Scientist: The binder covers a mostly helical surface of a DUF4760 domain-containing protein from Alphaproteobacteria, where hydrophobic side chains lie among charged ones.

The target sequence is: MPIDLNFTLDVITWEAVSALSGLMIAGVGFVISRNLRRHDRHTQRYALLGEYRREVTAFSKEYFEIVADVLAVRDSVEDPAQVRAELERLATRLSGMVDAGRFLFPNDTSGDNAFGFEKGDAFAGRRRPALDAILAAYHAVKAMKTEGDYRQEKLAEALAQLRKTGEPLSEPIRANDPVYLLIQSRRCYLNAVVPETQPDEWRRMFSDILAPVLRATK

The starting minibinder, 92 residues long, is: MSNKQILHKVFKYLASLFFKLLGKESDDEENEELHEKANIAYELLKEVDKVLEKMELSNDSSPYDEIAEKLLKKIEEKMDPEDIEKLKKAIS

A model of the two together, with the target as the first chain:
């Protein structure tokens, strides 16, 4: 279908000797093209943010379900061997969430955090608070499974990482209490992915989190 | 069922509701009603978290039962009837 040809012929047959007509058409084309490029960039950003938010919401629902199930298992299951089995299943799910979470919460490599690139791009920089929270929950569940024989240094390390996220821990601090660590990890996760003034703050925060991913897609 | 167990189920439901509202908001970002509902869910979620922490970390959670019951009434007052119905099903 020669639509372009029909349009060209219509323009040409309108006595197209006028230089002013050509300049007006060029000016309109420039404005339209500029607005389309601006619109396309804006639309692409919102589409990526929309997909990212949907993935984070599904991921976060799973995290909170796991934490709730851990807390429920302590009260609803009386057989110690069955409790240990359920806690191991839940810890395994948390371990998988840490791995998957690296794609949702890529490390911060900006400014003073531009380090560790010799380990590969995915492991360079500082881990995001949401990943620290998931890892802390993992260690808490492992400690609950072993009923006090879990290495105390792992709990202390996990708690120290949560403190580095900048979220204040509840006082008094219980460094060797896996239930305390689990509760702090849940709160830290919530605060890491949802700011107090959401939804507008959610939009800003996810834009900052997505910046490394958006740069990588170019 | 103890108030602690009820509040854990409430926390789970409120977290799910909050993230559901955020998901809907990503599709309709200018919807002020969704913004307000999400804020209410988030504020209630934070209040439940604080009470649950005290109940979980106390040797005896019974001093917090009155606070928990008051919070449950506040949740019932602030949430839409549809969401309260779903919450009651989730608890039972």
């Amino acid at each position: 279908m020669p639509i372009d040809l029909n349009f060209t012929l219509d323009v040409i047959t309108w006595e197209a000797v006028s230089a002013l007509s050509g300049l007006m058409i060029a000016g309109v084309g420039f404005v339209i093209s500029r607005n389309l490029r601006r619109h396309d960039r804006h639309t692409q950003r919102y589409a990526l943010l929309g997909e990212y938010r949907r993935e984070v919401t599904a991921f976060s629902k799973e995290y909170f379900e796991i934490v709730a199930d851990v807390l429920a298992v302590r009260d609803s299951v009386e057989d110690p061997a069955q409790v240990r089995a359920e806690l191991e299943r839940l810890a395994t799910r948390l371990s998988g969430m840490v791995d998957a979470g690296r794609f949702l919460f890529p490390n911060d490599t900006s400014g003073d955090n531009a380090f560790g690139f010799e380990k590969g791009d995915a492991f360079a920089g500082r881990r995001r608070p949401a990943l620290d929270a998931i890892l802390a929950a993992y260690h808490a569940v492992k400690a609950m499974k072993t009923e006090g024989d879990y290495r105390q240094e792992k709990l202390a390390e996990a708690l120290a990482q949560l403190r580095k996220t900048g979220e204040p821990l509840s006082e008094p601090i219980r460094a060797n209490d896996p239930v305390y660590l689990l509760i702090q990890s849940r709160r830290c996760y919530l605060n890491a992915v949802v700011p107090e003034t959401q939804p507008d703050e959610w939009r800003r925060m996810f834009s900052d989190i997505l910046a490394p991913v958006l740069r990588a897609t170019k | 069922m103890s108030n602690k167990q009820i509040l854990h189920k409430v926390f789970k439901y409120l977290a799910s509701l909050f993230f559901k509202l955020l998901g809907k908001e990503s599709d309709d970002e200018e919807n002020e009603e969704l913004h307000e509902k999400a804020n209410i869910a988030y504020e209630l979620l934070k209040e439940v978290d604080k009470v649950l922490e005290k109940m979980e970390l106390s040797n005896d959670s019974s001093p917090y039962d009155e606070i928990a019951e008051k919070l449950l009434k506040k949740i019932e007052e602030k949430m839409d009837p549809e969401d309260i119905e779903k919450l009651k099903k989730a608890i039972s």

Colleague: Binder helix 1 lies across the target's Phe64, while helix 2 meets its Ile183, Arg186, Arg187 and Leu190. All structures here are computed, so every effect on binding is a prediction rather than a measurement.

Scientist: After Tyr42→Asn and Glu53→Tyr in helix 2, does the binder bind more or less avidly?

Colleague: Far less avidly, by prediction. Tyr42 packs against the target's Leu190 and Val194, while Glu53 pairs with its Arg187 and hydrogen-bonds to Ser170 and Gln184. With both replaced, no reliable binding arrangement emerges.

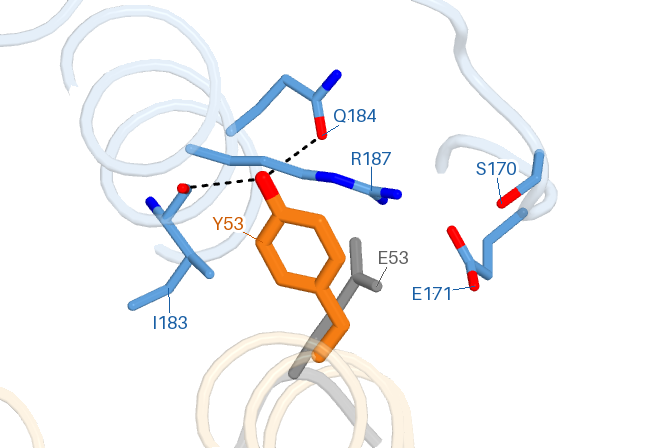
Glu53→Tyr, old side chain gray and new orange, with target Ser170, Gln184 and Arg187 in blue. Each close-up shows one of several predicted models, with close polar atoms joined by dashes; only those that persist from model to model count as bonds in the text.

Scientist: Do His35→Gln and Glu56→Asp, also in helix 2, tend to improve or spoil binding?

Colleague: They tend to spoil predicted binding. Position 35 loses its packing on the target's Pro199. Asp56 meets target Leu71 but gives up Ile183 and the Arg74 salt bridge, perhaps because aspartate is shorter.

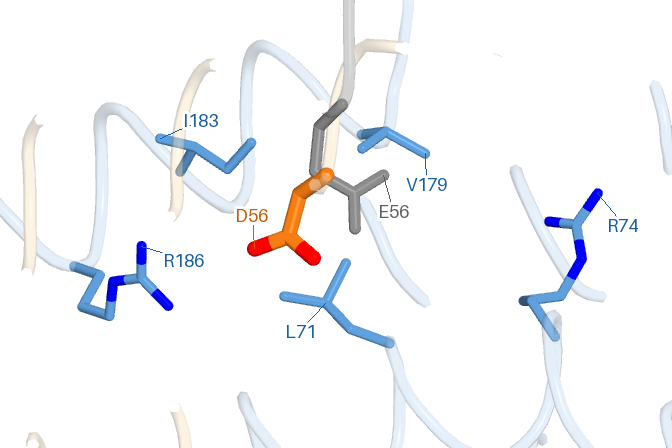
Glu56→Asp with target Leu71, Arg74 and Ile183.

Scientist: Is the helix 1 variant with Phe11→Val, Ala15→Val and Phe19→Leu a weaker or stronger partner?

Colleague: Much weaker, the predictions suggest. All three original residues pack around the target's Phe64, and the variant cannot be placed with confidence. Lost aromatic surface or crowding at position 15 could be responsible.

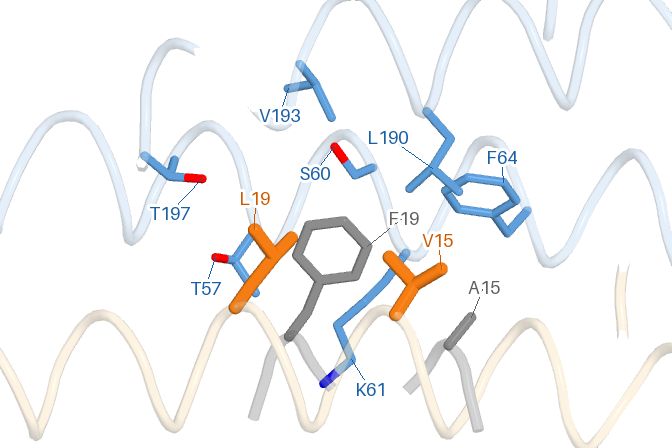
Phe19→Leu and Ala15→Val with target Lys61, Phe64 and Val193.

Scientist: How does Asp49→Gly with Glu56→Asp look for binding?

Colleague: Poor; modelled binding deteriorates. Glycine removes helix 2's salt bridges from position 49 to target Arg186 and Arg187, Asp56 only grazes the target, and the binder shifts.

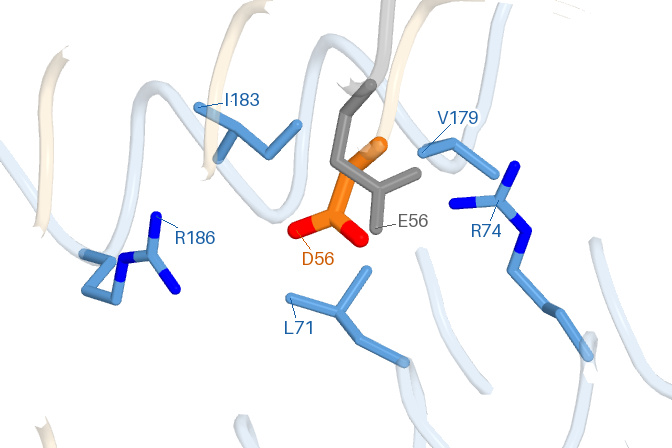
Glu56→Asp with target Leu71, Val179 and Ile183.

Scientist: After Asp49→Ser and Glu53→Leu, is binding more or less avid?

Colleague: Far less avid, as computed, with no dependable docking. Both original carboxylates pair with the target's Arg187, so removing them probably leaves this positive patch uncompensated.

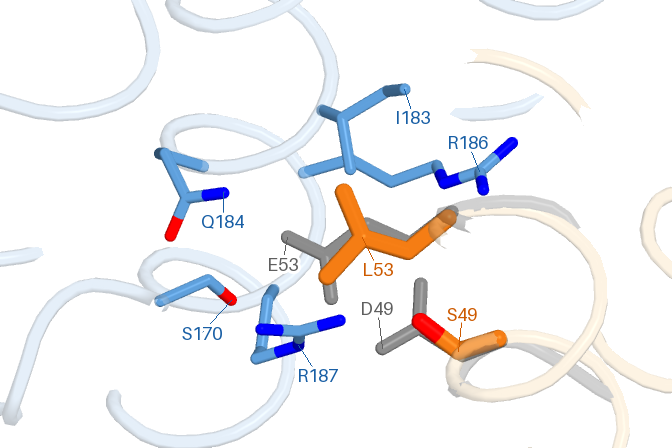
Glu53→Leu and Asp49→Ser, overlaid on the parent's pose, with target Arg186 and Arg187.

Scientist: Does Phe11→Glu with Asp49→Ser improve or spoil binding?

Colleague: It is predicted to spoil it badly. Phe11 packs against target Phe64 and Arg186, and Asp49 pairs with that same arginine. Without them, the binder finds no convincing placement.

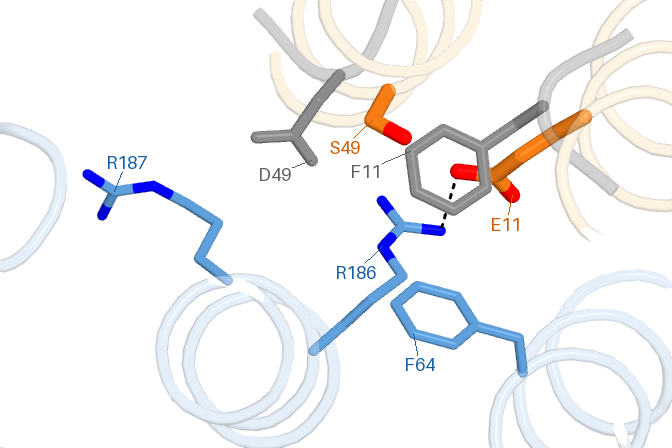
Phe11→Glu and Asp49→Ser with target Phe64, Arg186 and Arg187.

Scientist: Is the variant with Lys20→Asp and Glu29→Pro a weaker or stronger partner?

Colleague: Much stronger by prediction, and it becomes the parent sequence. In helix 1, Lys20 has no lasting contact, whereas Asp20 forms a salt bridge with target Lys61. In the loop, Pro29 trades a salt bridge with target Arg53 for packing on Trp202 and a backbone hydrogen bond to Arg203. Either substitution, or both, could explain the gain.

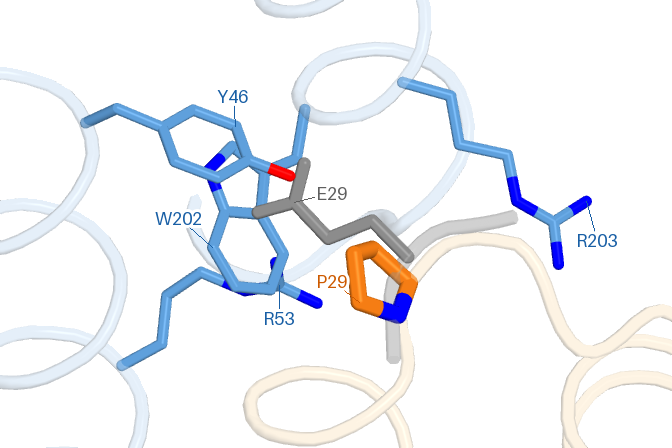
Glu29→Pro with target Arg53, Trp202 and Arg203.

Scientist: How do Phe19→Asp and Tyr42→Met look on that parent sequence?

Colleague: Very poor; predicted binding deteriorates sharply, and the complex becomes uncertain. Phe19 nestles among the target's Phe64, Leu190 and Val193, where burying a charge is probably costly. The Tyr42 ring beside target Leu190 goes too.

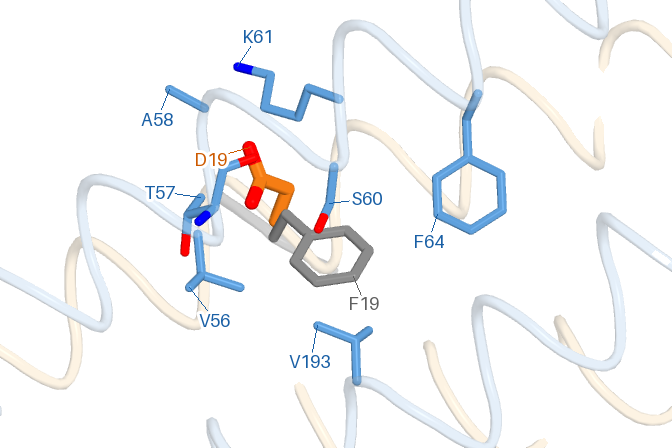
Phe19→Asp, overlaid on the parent's pose, with target Thr57, Phe64 and Val193.

Scientist: After Glu53→Arg and Glu56→Phe, does it bind more or less avidly?

Colleague: Far less avidly, in the models. Arg53 gains a salt bridge to target Glu171 but puts positive charge beside Arg187, formerly a partner. Phe56 packs against target Leu71 and Ile183 without the Arg74 bridge. Repulsion plausibly outweighs the new contacts.

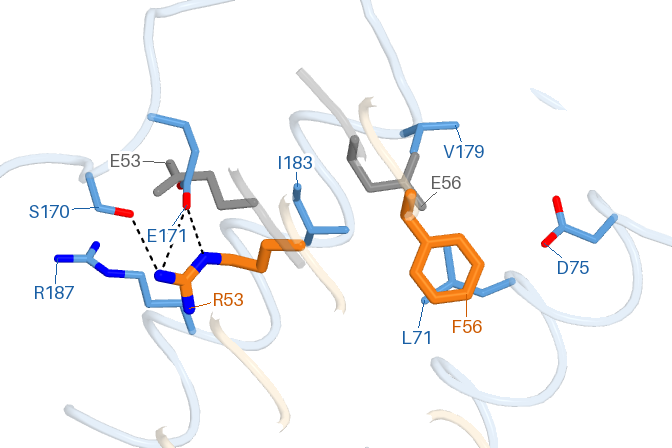
Glu53→Arg and Glu56→Phe with target Leu71, Glu171, Ile183 and Arg187.

Scientist: Do His8→Asn, Phe11→Tyr and Glu56→Leu tend to improve or spoil binding?

Colleague: They tend to improve predicted binding, and all join the parent sequence. Asn8 exchanges contacts with target Leu71 and Arg186 for a hydrogen bond to the Ala68 backbone. Tyr11 preserves the ring's packing. Leu56 gives up the bridge to target Arg74 and lies against Leu71 and Ile183, which should suit a hydrophobic side chain. Binder Lys4 and Lys12 also gain salt bridges to target Asp75 and Asp69, so the credit cannot be assigned.

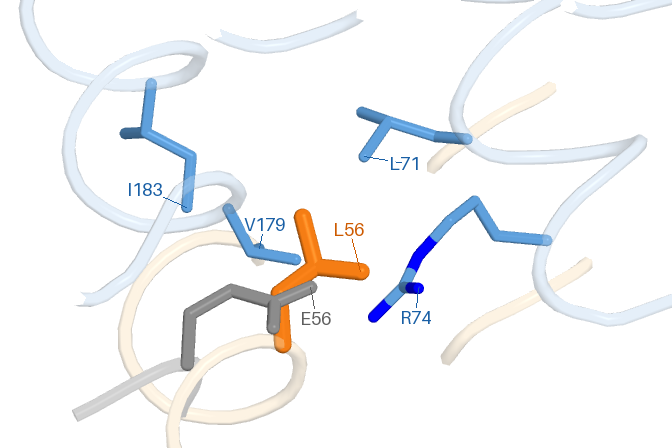
Glu56→Leu with target Leu71, Arg74 and Ile183.

Scientist: Is the variant with Gln5→Glu, Asp20→Phe and Leu56→Glu a weaker or stronger partner?

Colleague: Weaker, it appears from the models. Position 5 only brushes target Asp75 either way, but Phe20 loses the bridge to target Lys61, and Glu56 brings like charge near Asp75. Both may contribute.

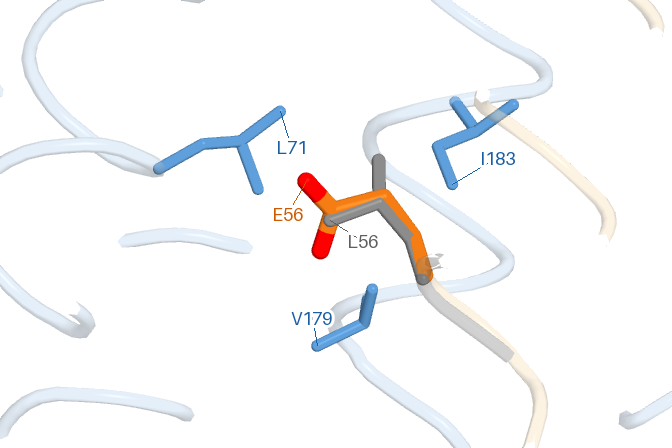
Leu56→Glu with target Leu71, Val179 and Ile183.

Scientist: How do Gly23→Arg, Leu44→Phe and Leu45→Ile look?

Colleague: Unremarkable, with predicted binding about unchanged, so the parent sequence stays. Arg23 in helix 1 adds packing on target Arg54. In helix 2, Ile45 loosens contact with target Leu190, and position 44 still has no steady partner.

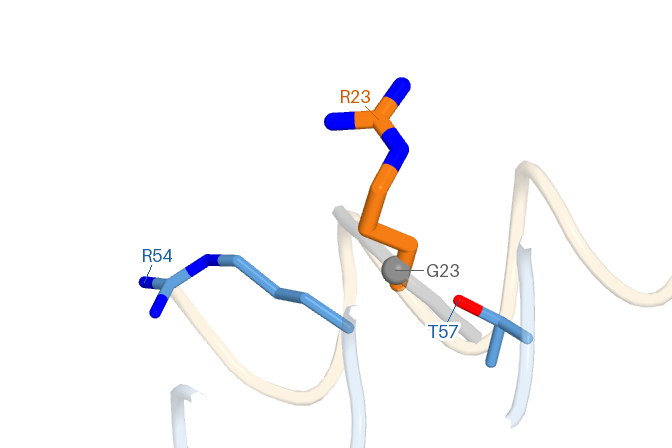
Gly23→Arg with target Arg54 and Thr57.

Scientist: After Ser26→Ile, Lys37→Arg and the binder's own Leu71→Val, is binding more or less avid?

Colleague: Apparently neither; modelled binding looks much the same, and none is kept. Ile26 in helix 1 retains target Arg53 and adds Arg54. Binder positions 37 and 71, in helices 2 and 3, make no lasting target contact before or after.

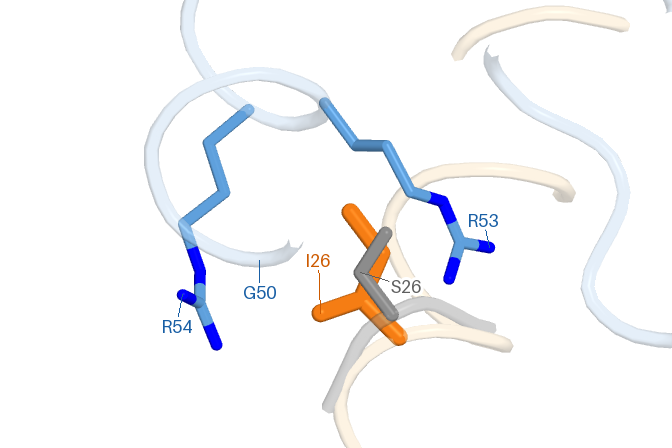
Ser26→Ile with target Gly50, Arg53 and Arg54.

Scientist: Do Tyr11→His, Ser16→Arg and Ser26→Ala, all in helix 1, improve or spoil binding?

Colleague: They seem to do neither in the predictions, so the parent sequence stands. His11 still packs against target Phe64 and Arg186, and Ala26 against target Arg53. Arg16 gains a salt bridge to target Glu65, perhaps offset by packing lost at binder Phe19 and Leu57.

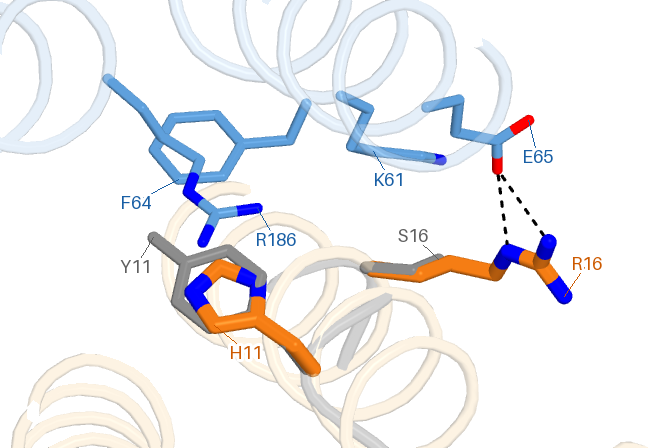
Tyr11→His and Ser16→Arg with target Phe64, Glu65 and Arg186.

Scientist: Is the variant with Asn8→Tyr and Leu57→Ile a weaker or stronger partner?

Colleague: Much weaker, as computed. Leu57 in helix 2 packs among target Arg174, Val179, Tyr180 and Ile183, with a backbone hydrogen bond to Arg174. Isoleucine keeps only Tyr180, possibly because it branches closer to the backbone. Tyr8 also swaps its hydrogen bond from target Ala68 to Asp75, so the cause is not isolated.

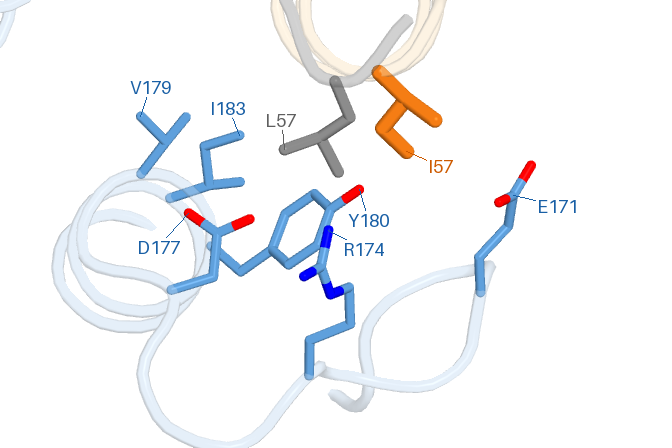
Leu57→Ile with target Arg174, Val179, Tyr180 and Ile183.

Scientist: How do Phe19→Tyr and Glu53→Asn look?

Colleague: Unremarkable; expected binding is about the same, and neither is kept. Tyr19 retains most of the ring's packing and hydrogen-bonds to the target's Val193 backbone. Asn53 loses the bridge to target Arg187 but hydrogen-bonds to Arg186, suggesting that this charge is dispensable here.

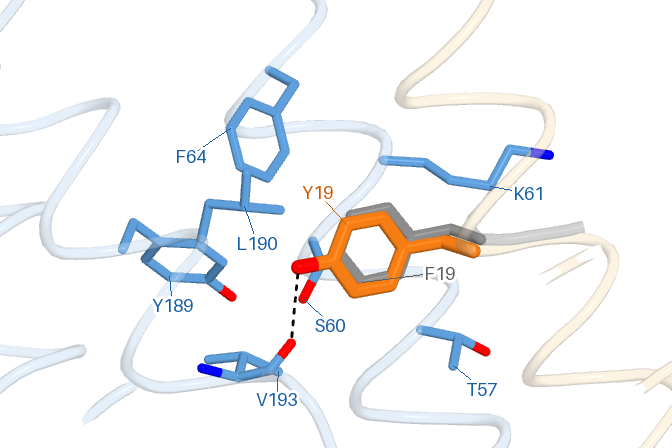
Phe19→Tyr with target Phe64, Leu190 and Val193.

Scientist: Which design is best overall?

Colleague: The one carrying His8→Asn, Phe11→Tyr, Lys20→Asp, Glu29→Pro and Glu56→Leu, predicted to bind far better than the start, with a confidently modelled interface.

Its sequence is: MSNKQILNKVYKYLASLFFDLLGKESDDPENEELHEKANIAYELLKEVDKVLEKMLLSNDSSPYDEIAEKLLKKIEEKMDPEDIEKLKKAIS

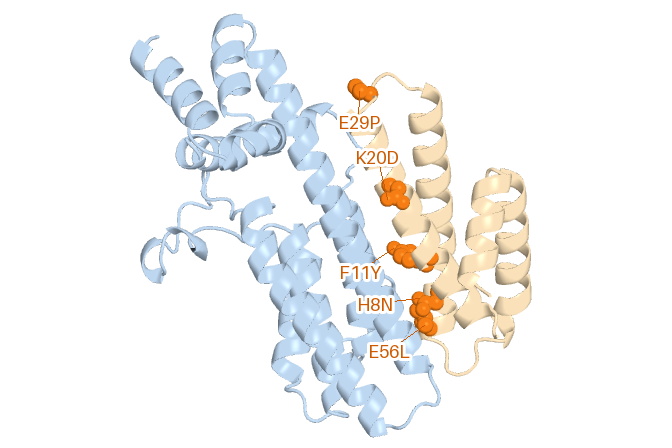
The final complex, target pale blue and binder pale orange, with side chains that differ from the start as orange spheres.

Scientist: What does this target want from a binder?

Colleague: The predictions favor aromatic rings at binder positions 11 and 19 around target Phe64, Tyr42 against target Leu190, and leucines at 56 and 57 beside target Ile183. They also favor binder Asp20 facing target Lys61, Asp49 facing target Arg186 and Arg187, glutamate or asparagine at 53, and asparagine at 8. Pro29 accompanies a large gain, though its contacts do not persist in the final interface.

Because the substitutions come in groups, each preference is an inference. The predictions argue against replacing those rings with aliphatic or acidic side chains, removing both acids at 49 and 53, putting isoleucine at 57, or placing like charges beside the target's Arg187 or Asp75.